Editing a minibinder against an Aha1-like protein from Tistrella

An arginine on a β-strand, with a long stem to pack against and a charged tip that can donate hydrogen bonds, marked this site on the Activator of Hsp90 ATPase homologue 1/2-like C-terminal domain-containing protein from Tistrella. The site ran across several strands to a patch bearing two prolines. The structures and binding effects described here may be plausible, but all were predicted and none measured.

Target sequence: MNVTDRIIRLKVDLAADRQTVWEALTGAQHVQAWWGRHVSLTPRAGGRLFVRGDGREQSRQVRGRVLRWSPPSALELAWADAAWPAETRVNIRLMPTPDGDTRLQLDHVGWSGFEDKARLHLMQAAERDWTARLDRLEDYLRAGDIAGTVSQAQSGGARAW

Starting minibinder, 63 residues: SKEEALKKTIKFFKAMLQYNKEGLEIAKNPEKYGLLSHLFSKEDMEKGIKNFKKLIKIYEKLL

Here is the predicted structure of the unmutated complex.
């Protein structure tokens, strides 16, 4: 059995520092702006996350819970879709980059409670959903960065590189 | 400018130092942090703390 076939691992570089990314991931207004109004999160250990399916994602209805909370470096969620036979875990780690930005790593684990055929199907759907969500987060942060970059250019000039 | 690049590099080293300190705390306390503790290697975090402290000292002297 290949252990990597039981883990979804995604990495993205985000155009904001770790504190800004953390706020985007955990602030209710931010989450509703980039992810959607169908999402609610209580941003603390023990807090709940709800994602109601809106037809754009493979997921139907997600109930999550904040298991671990270590701002601005890491968080862990319990993660279950109404269509799934078992609960899973999502781990997010934020690492600084030399440019003052953030690399986000997301691991979605805990698939051992799924039968092999259903597991592969559900993991593929979950990976597509996560890819889309992280693309939306990236765009959200870039749009703020683009606005900030234009403002900086108008007030002080281009970035030195 | 060279001075701006040095200051930016020092800022990054300080961010990495803090990241490694945070990671070490998480790695050392699996009862508190659960599965998150597996994302951070104690050995790697300890090495990072030592290395980035040294780099900060070196680079600050260049200012």
């Amino acid at each position: 059995m290949n252990v990597t076939d039981r883990i979804i691992r995604l990495k993205v570089d985000l155009a904001a520092d770790r504190q800004t990314v953390w706020e985007a991931l955990t602030g209710a207004q931010h989450v509703q702006a980039w992810w959607g109004r169908h999402v609610s999160l209580t941003p603390r250990a023990g807090g709940r996350l709800f994602v109601r399916g809106d037809g754009r994602e493979q997921s139907r209805q997600v109930r999550g819970r904040v298991l671990r909370w270590s701002p601005p470096s890491a968080l862990e969620l319990a993660w279950a879709d109404a269509a799934w036979p078992a609960e899973t875990r999502v781990n997010i780690r934020l690492m600084p980059t030399p440019d003052g930005d953030t690399r986000l790593q997301l691991d979605h684990v805990g698939w051992s409670g799924f039968e092999d055929k259903a597991r592969l199907h559900l993991m593929q759907a979950a990976e597509r959903d996560w890819t889309a969500r992280l693309d939306r987060l990236e765009d959200y942060l870039r749009a703020g960065d683009i606005a900030g970059t234009v403002s900086q250019a108008q007030s002080g000039g281009a970035r030195a590189w | 400018s060279k001075e701006e690049a040095l200051k930016k590099t020092i800022k990054f080293f300080k961010a990495m130092l803090q990241y490694n300190k945070e990671g070490l705390e998480i790695a050392k306390n699996p009862e508190k942090y659960g599965l998150l503790s597996h994302l951070f290697s104690k050995e790697d975090m300890e090495k990072g703390i030592k290395n980035f402290k040294k780099l900060i000292k070196i680079y600050e002297k260049l200012l």

At the start, the binder's first helix lay along target Met95 to Asp99 and reached Arg18 and Ser73. The following loop hydrogen-bonded to that strand arginine, target Arg68, and the second helix covered target Glu76, Asn91 and Arg93.

Round 1 made L39Q in the second helix, where leucine had packed against target Arg93 and shared a backbone hydrogen bond with it. The variant came out far behind the starting design in the prediction. It could not be placed reliably on the target, perhaps because a polar amide was a poor partner for the arginine's hydrocarbon stem.

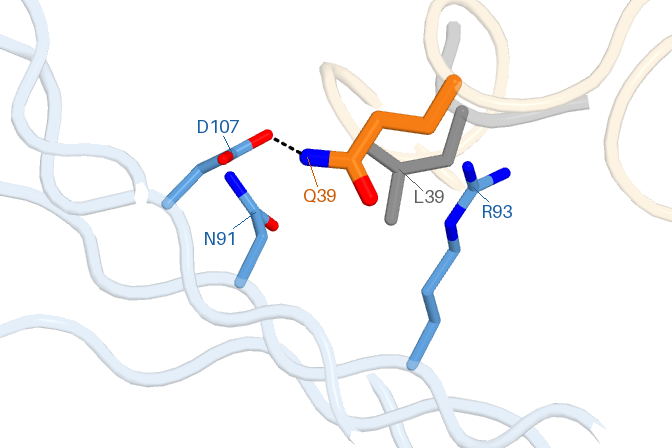
L39Q is shown with the old side chain in gray, the new one in orange, and target Asn91, Arg93 and Asp107 in blue. Throughout, dashed lines are the polar contacts of just the one model drawn; the text follows the consensus of the predictions, so the two can differ.

Round 2 combined I26V in the first helix with Y33N in the loop. The isoleucine had grazed target Ser70, Ser73 and Ala74, and the tyrosine had a backbone hydrogen bond with target Arg68. The pair was superior by the score and became the best design so far. Binder Val26 now made a backbone hydrogen bond with that arginine, while binder Lys32 lost its own and Asn33 only brushed the surface. Binder Leu35 shifted from target Glu76 to Val109. Smaller side chains may have let the loop settle differently, though neither edit could be credited alone.

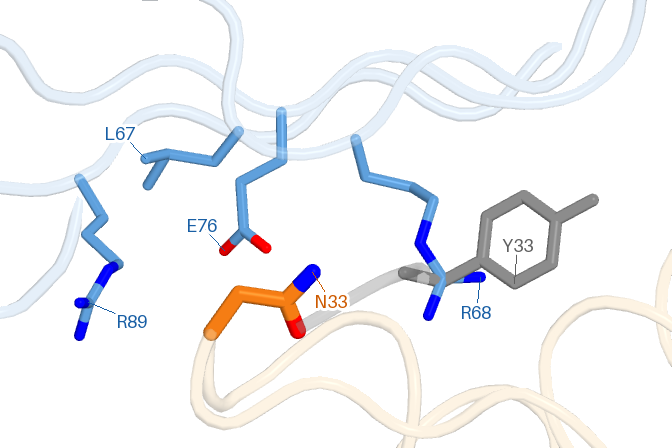
Y33N is shown near target Leu67, Arg68, Glu76 and Arg89, with the old binder laid onto the new pose.

Round 3 paired Q18R, at a first-helix glutamine that skimmed target Arg18, with F40I, at a loop phenylalanine resting on target Ala74 and Arg93. The predicted effect was negative. The binder sat differently, with its Ile40 against target Gly55 and its new arginine without a lasting partner. Charge repulsion or the loss of aromatic packing could have caused the move.

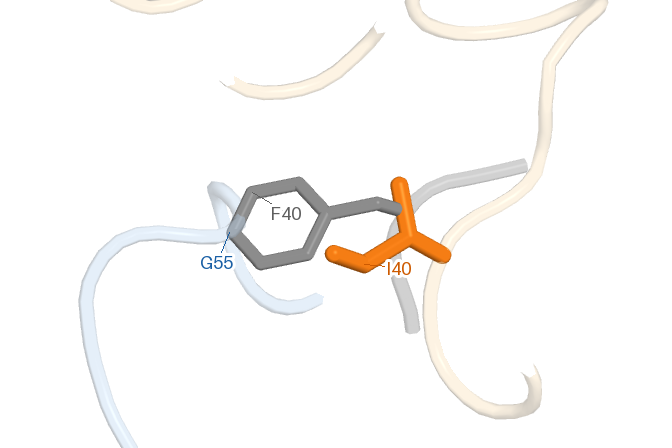
F40I appears beside target Gly55, with the old binder laid onto the new pose.

Round 4 introduced F12E and L39R. The first-helix phenylalanine had lain against target Thr97 and Pro98, and the leucine against target Arg93. This was a far poorer predicted binder, with no dependable placement. Each edit put a charge near a like one, target Asp99 or Arg93, so repulsion may have compounded the loss of hydrophobic contact.

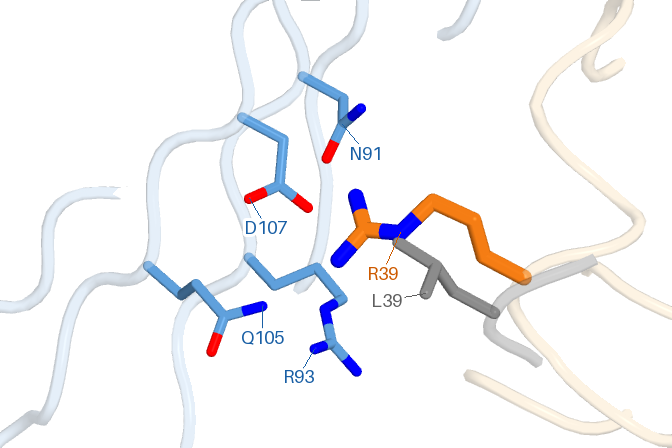
L39R is laid onto the earlier pose near target Asn91, Arg93, Gln105 and Asp107.

Round 5 tried L36Y, at a second-helix leucine nestled among target Arg68, Ala74, Glu76 and Asn91. By the score it was far inferior to the best design so far. No clear binding mode emerged, and the larger, rigid ring probably did not fit the leucine's space.

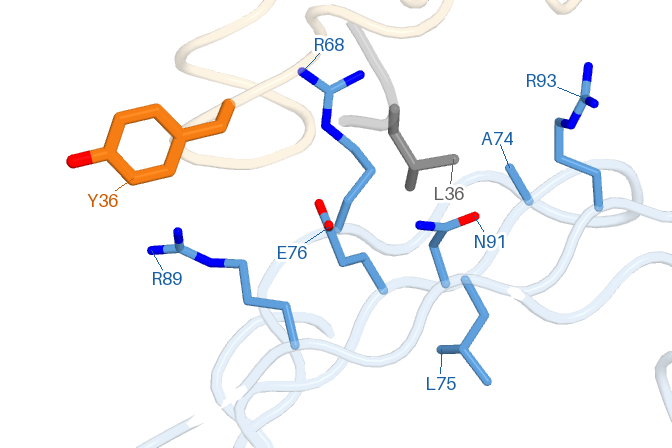
L36Y is laid onto the earlier pose among target Arg68, Ala74, Glu76 and Asn91.

Round 6 made E22D in the first helix, where glutamate had formed a salt bridge with target Arg18 and touched Ser73. The predicted effect was strongly negative. The binder's position became uncertain, possibly because, in this version of the helix, the shorter side chain could not reach the arginine and nothing compensated.

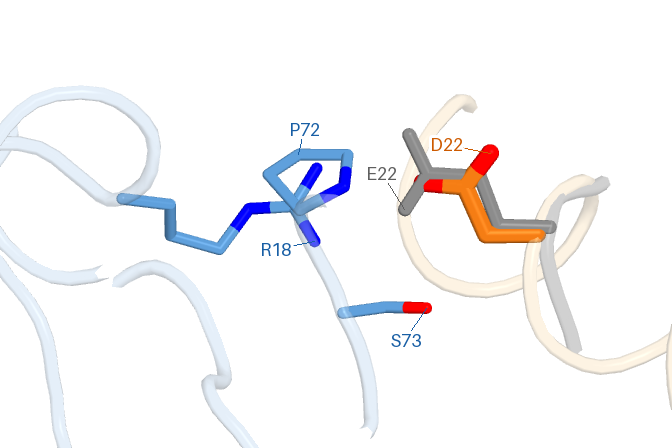
E22D is laid onto the earlier pose by target Arg18, Pro72 and Ser73.

Round 7 joined N33Y to L36E. The asparagine had lightly touched target Leu67, Arg68, Glu76 and Arg89, while the leucine had sat against target Arg68, Ala74, Glu76 and Asn91. The design fell far behind in the prediction and yielded no trustworthy complex. Burying a carboxylate beside target Glu76 was a likely cost, although the tyrosine's share was unknown.

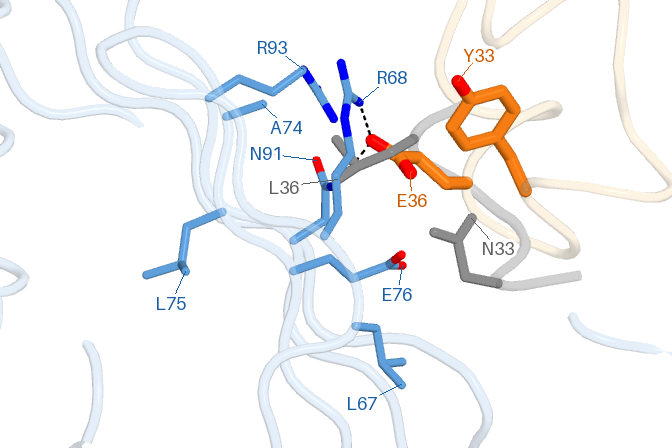
L36E and N33Y are drawn with target Leu67, Arg68, Glu76 and Asn91.

Round 8 brought F12Y, E22D and V26I to the first helix. The phenylalanine had contacted target Thr97 and Pro98, the glutamate target Arg18 and Ser73, and the valine target Arg68. The trio came out far ahead in the prediction and was carried forward. Binder Tyr12 extended its packing to target Pro96, binder Asp22 hydrogen-bonded to target Ser73, and the restored Ile26 packed against target Arg68 and Ser70. New backbone hydrogen bonds linked binder Ala15 to target Arg18 and binder Leu36 to target Glu76, while the salt bridges to target Arg18 and Asp99 disappeared. Since E22D alone had fared so badly, its effect evidently depended on its companions, whose added packing may have made up for the missing bridge.

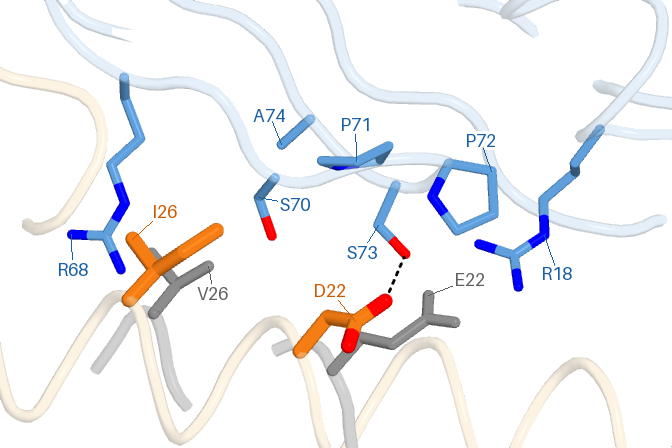
E22D and V26I are drawn with target Arg18, Arg68, Ser70 and Ser73.

Round 9 tested N33Y with F40Y. By now the asparagine had a backbone hydrogen bond with target Arg89, and the phenylalanine leaned on target Arg93. The result was a much poorer predicted binder that could not be positioned with confidence. Extra bulk in the loop or a new hydroxyl near target Arg93 might have been responsible.

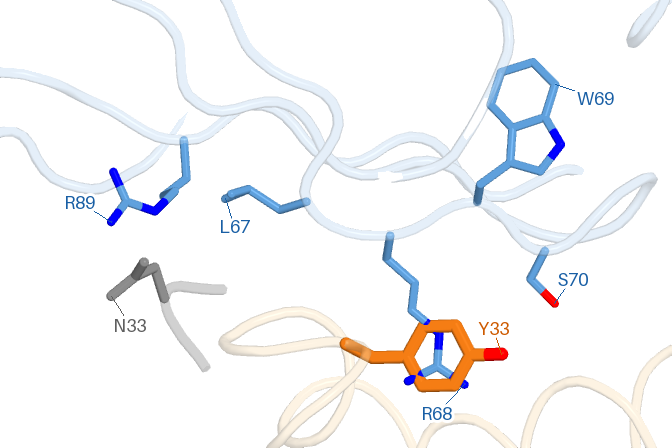
N33Y is laid onto the earlier pose near target Leu67, Arg68, Trp69 and Arg89.

Round 10 made I26D, replacing the isoleucine that lay against target Arg68 and Ser70. It proved far inferior by the score, and no reliable arrangement was found. Although aspartate can pair with arginine, this spot seemed to call for nonpolar contact, which both valine and isoleucine could offer.

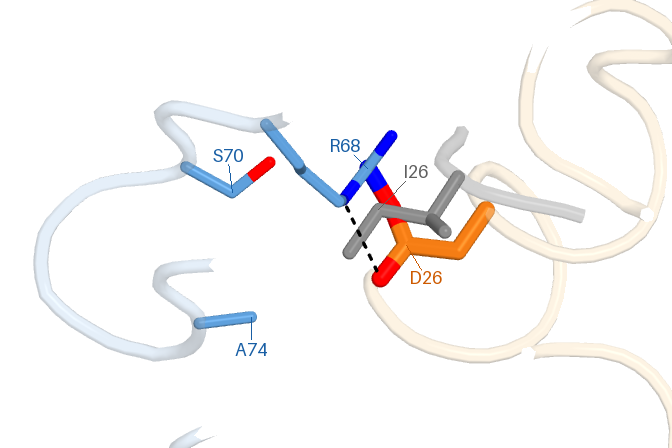
I26D appears with target Arg68, Ser70 and Ala74.

Round 11 combined A15M, L36I and F40Y. The first-helix alanine had touched target Pro96 and Arg18, the leucine target Arg68, Glu76, Asn91 and Arg93, and the phenylalanine target Arg93. Together they had a large negative predicted effect, leaving the complex unresolved. A longer side chain at binder position 15, β-branching at 36 or a hydroxyl at 40 could each have disturbed a close fit.

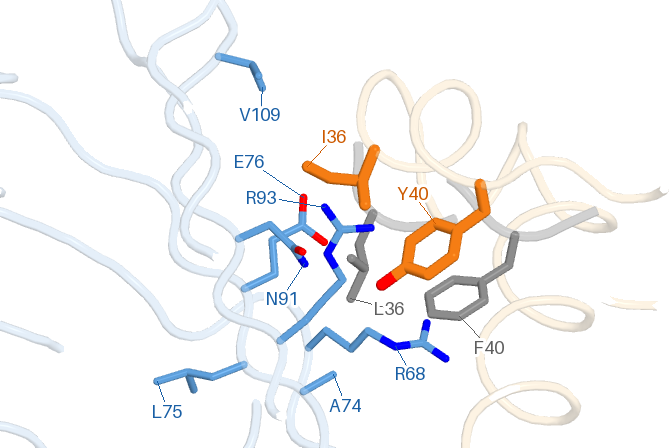
L36I and F40Y are shown among target Arg68, Glu76, Asn91 and Arg93.

Round 12 made A15Y, at the same alanine over target Pro96, and G34S, at a loop glycine in faint contact with target Leu67, Glu76 and Arg89. The prediction put the variant far behind, without a credible docking position. The tyrosine may have been too large for the gap, or the loop may have needed glycine's backbone freedom.

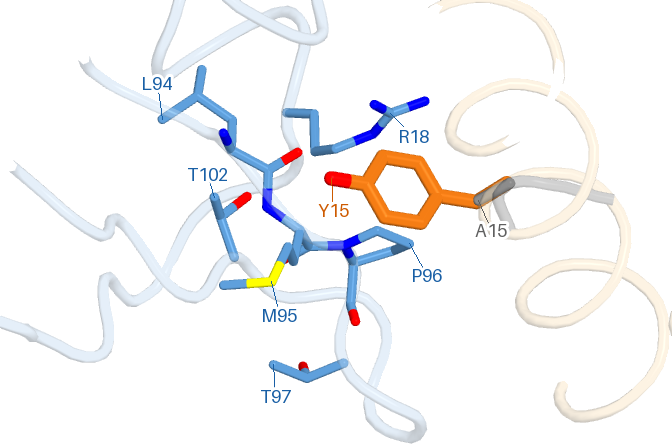
A15Y is laid onto the earlier pose by target Arg18, Met95, Pro96 and Thr97.

Round 13 tried E25Y, at a first-helix glutamate that only just reached target Arg68. This was a far poorer predicted binder. The tyrosine found no stable contact, binder Glu31 lost its salt bridge and packing with target Arg68, and binder Tyr19 left target Ser73. The glutamate's negative charge may have helped hold the arginine in place, even with little direct contact.

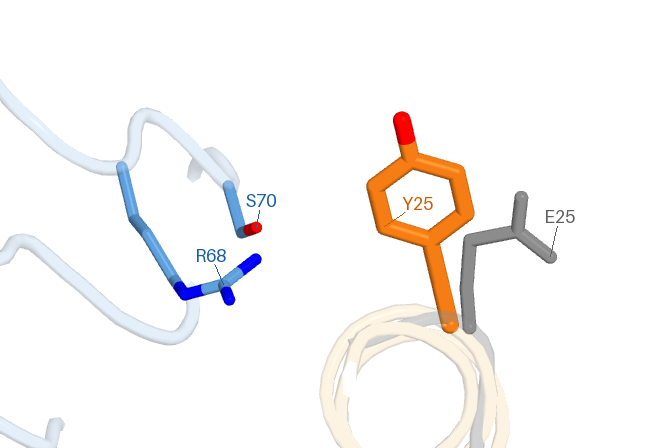
E25Y appears beside target Arg68 and Ser70.

Round 14 made N29S in the loop, where asparagine had a backbone hydrogen bond with target Arg68. The variant came out about level in the prediction and was not kept. Serine preserved the bond, and binder Leu35 gained packing against target Arg89. A main-chain interaction presumably depended little on which small polar side chain was present.

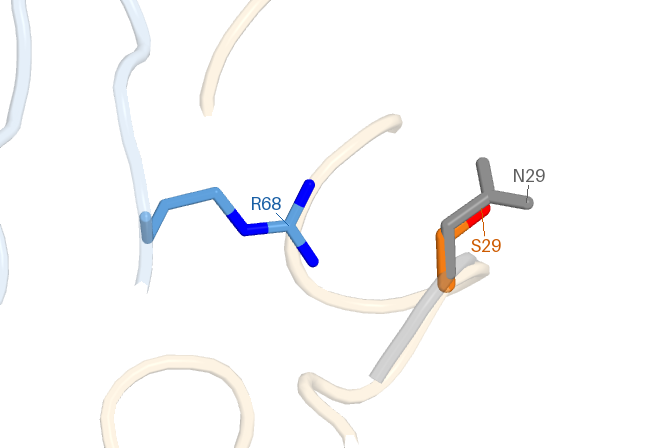
N29S is shown with target Arg68.

Round 15 grouped Y19N, E31Q and G34P. The first-helix tyrosine had covered target Ser73, Leu94, Met95 and Pro96, the loop glutamate had paired with target Arg68, and the glycine had grazed the target's strands. The score rated the design far inferior, and its placement was unreliable. Loss of the ring, loss of the charge and a stiffer loop were all possible causes.

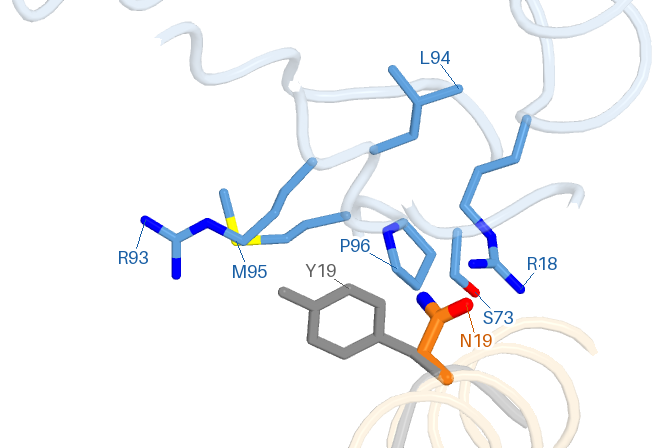
Y19N is laid onto the earlier pose near target Ser73, Leu94, Met95 and Pro96.

Round 16 changed that tyrosine alone with Y19D, removing the ring from target Ser73 and Leu94 to Pro96. The predicted effect was again strongly negative, with no convincing bound arrangement. A short, charged side chain probably could not cover this largely nonpolar patch, a reading that also fitted the small, polar asparagine of round 15.

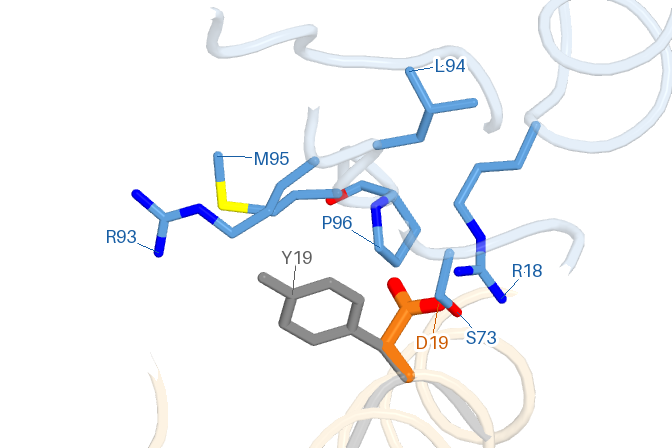
Y19D is laid onto the earlier pose among target Arg18, Ser73, Met95 and Pro96.

Round 17 made N20T, at a first-helix asparagine with no persistent target contact. It was a better predicted binder and became the best design so far. Threonine also stayed clear of the target, but binder Leu35 gained packing against target Arg89 and Val109, and binder Glu31 moved its packing from target Arg68 to Glu76. Binder Ala15 lost its hydrogen bond with target Arg18. The contacts did not clearly explain the gain, which may have arisen within the binder's own fold.

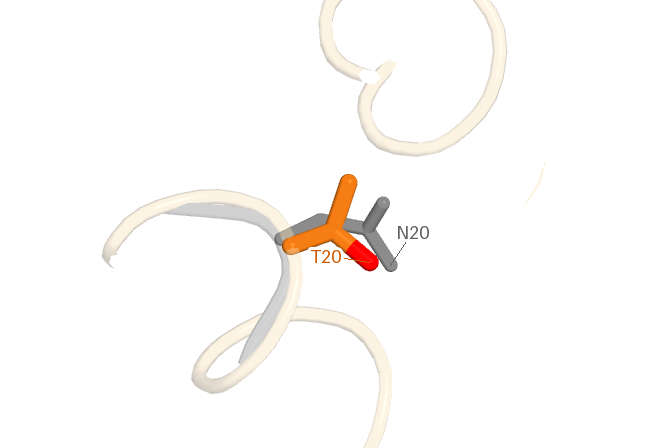
N20T is shown with no target residue close enough to draw.

Round 18 tried L35N, at the second-helix leucine that rested on target Arg89 and Val109 and had a backbone hydrogen bond with target Glu76. The predicted effect was roughly neutral, and the edit was not retained. Asparagine kept that bond and the valine contact but not the packing on the arginine, suggesting that the backbone mattered more here than the side chain.

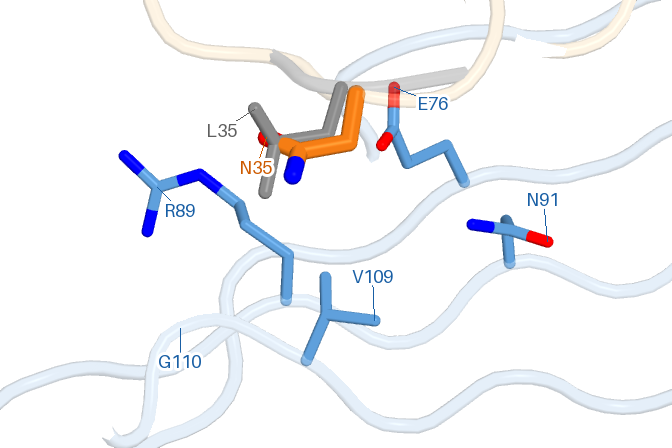
L35N is drawn with target Glu76, Arg89 and Val109.

The best design overall came from round 17 and carried F12Y, N20T, E22D and Y33N, with position 26 back at isoleucine. It was a far better predicted binder than the starting design, and its interface was modelled with confidence.

Final sequence: SKEEALKKTIKYFKAMLQYTKDGLEIAKNPEKNGLLSHLFSKEDMEKGIKNFKKLIKIYEKLL

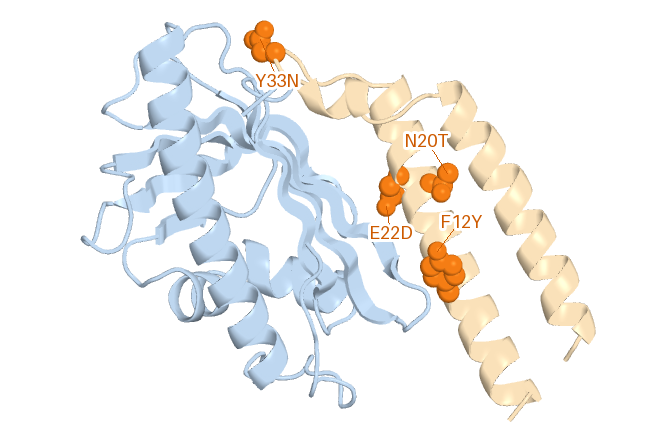
The whole final complex is shown with the target in pale blue, the binder in pale orange and the side chains that differ from the start as orange spheres.

The predictions favored two areas of close packing. On the target stretch from Leu94 to Pro98, they preferred aromatic rings at binder positions 12 and 19, with Ala15 and Met16 between them. Across the strands bearing target Arg68, Glu76 and Arg93, they preferred binder Ile26, Leu36, Leu39 and Phe40, nonpolar side chains even though their partners were often charged. The evidence for positions 12, 15 and 40 came only from combined edits, and Met16 was never varied. Polar links completed the interface: binder Glu31 paired with target Arg68, binder Asp22 bonded to target Ser73, and binder positions 29, 33 and 35 made backbone hydrogen bonds, with serine tolerated at 29 and asparagine at 35. Just off the interface, threonine was preferred to asparagine at 20.

The predictions disfavored aspartate at binder position 19 or 26, glutamine at 39, and tyrosine at 25 or 36. Combinations that enlarged binder Ala15, replaced Gly34 or Phe40, or restored Tyr33 also fell behind. Aspartate at 22 was favored only when it arrived together with Tyr12 and Ile26.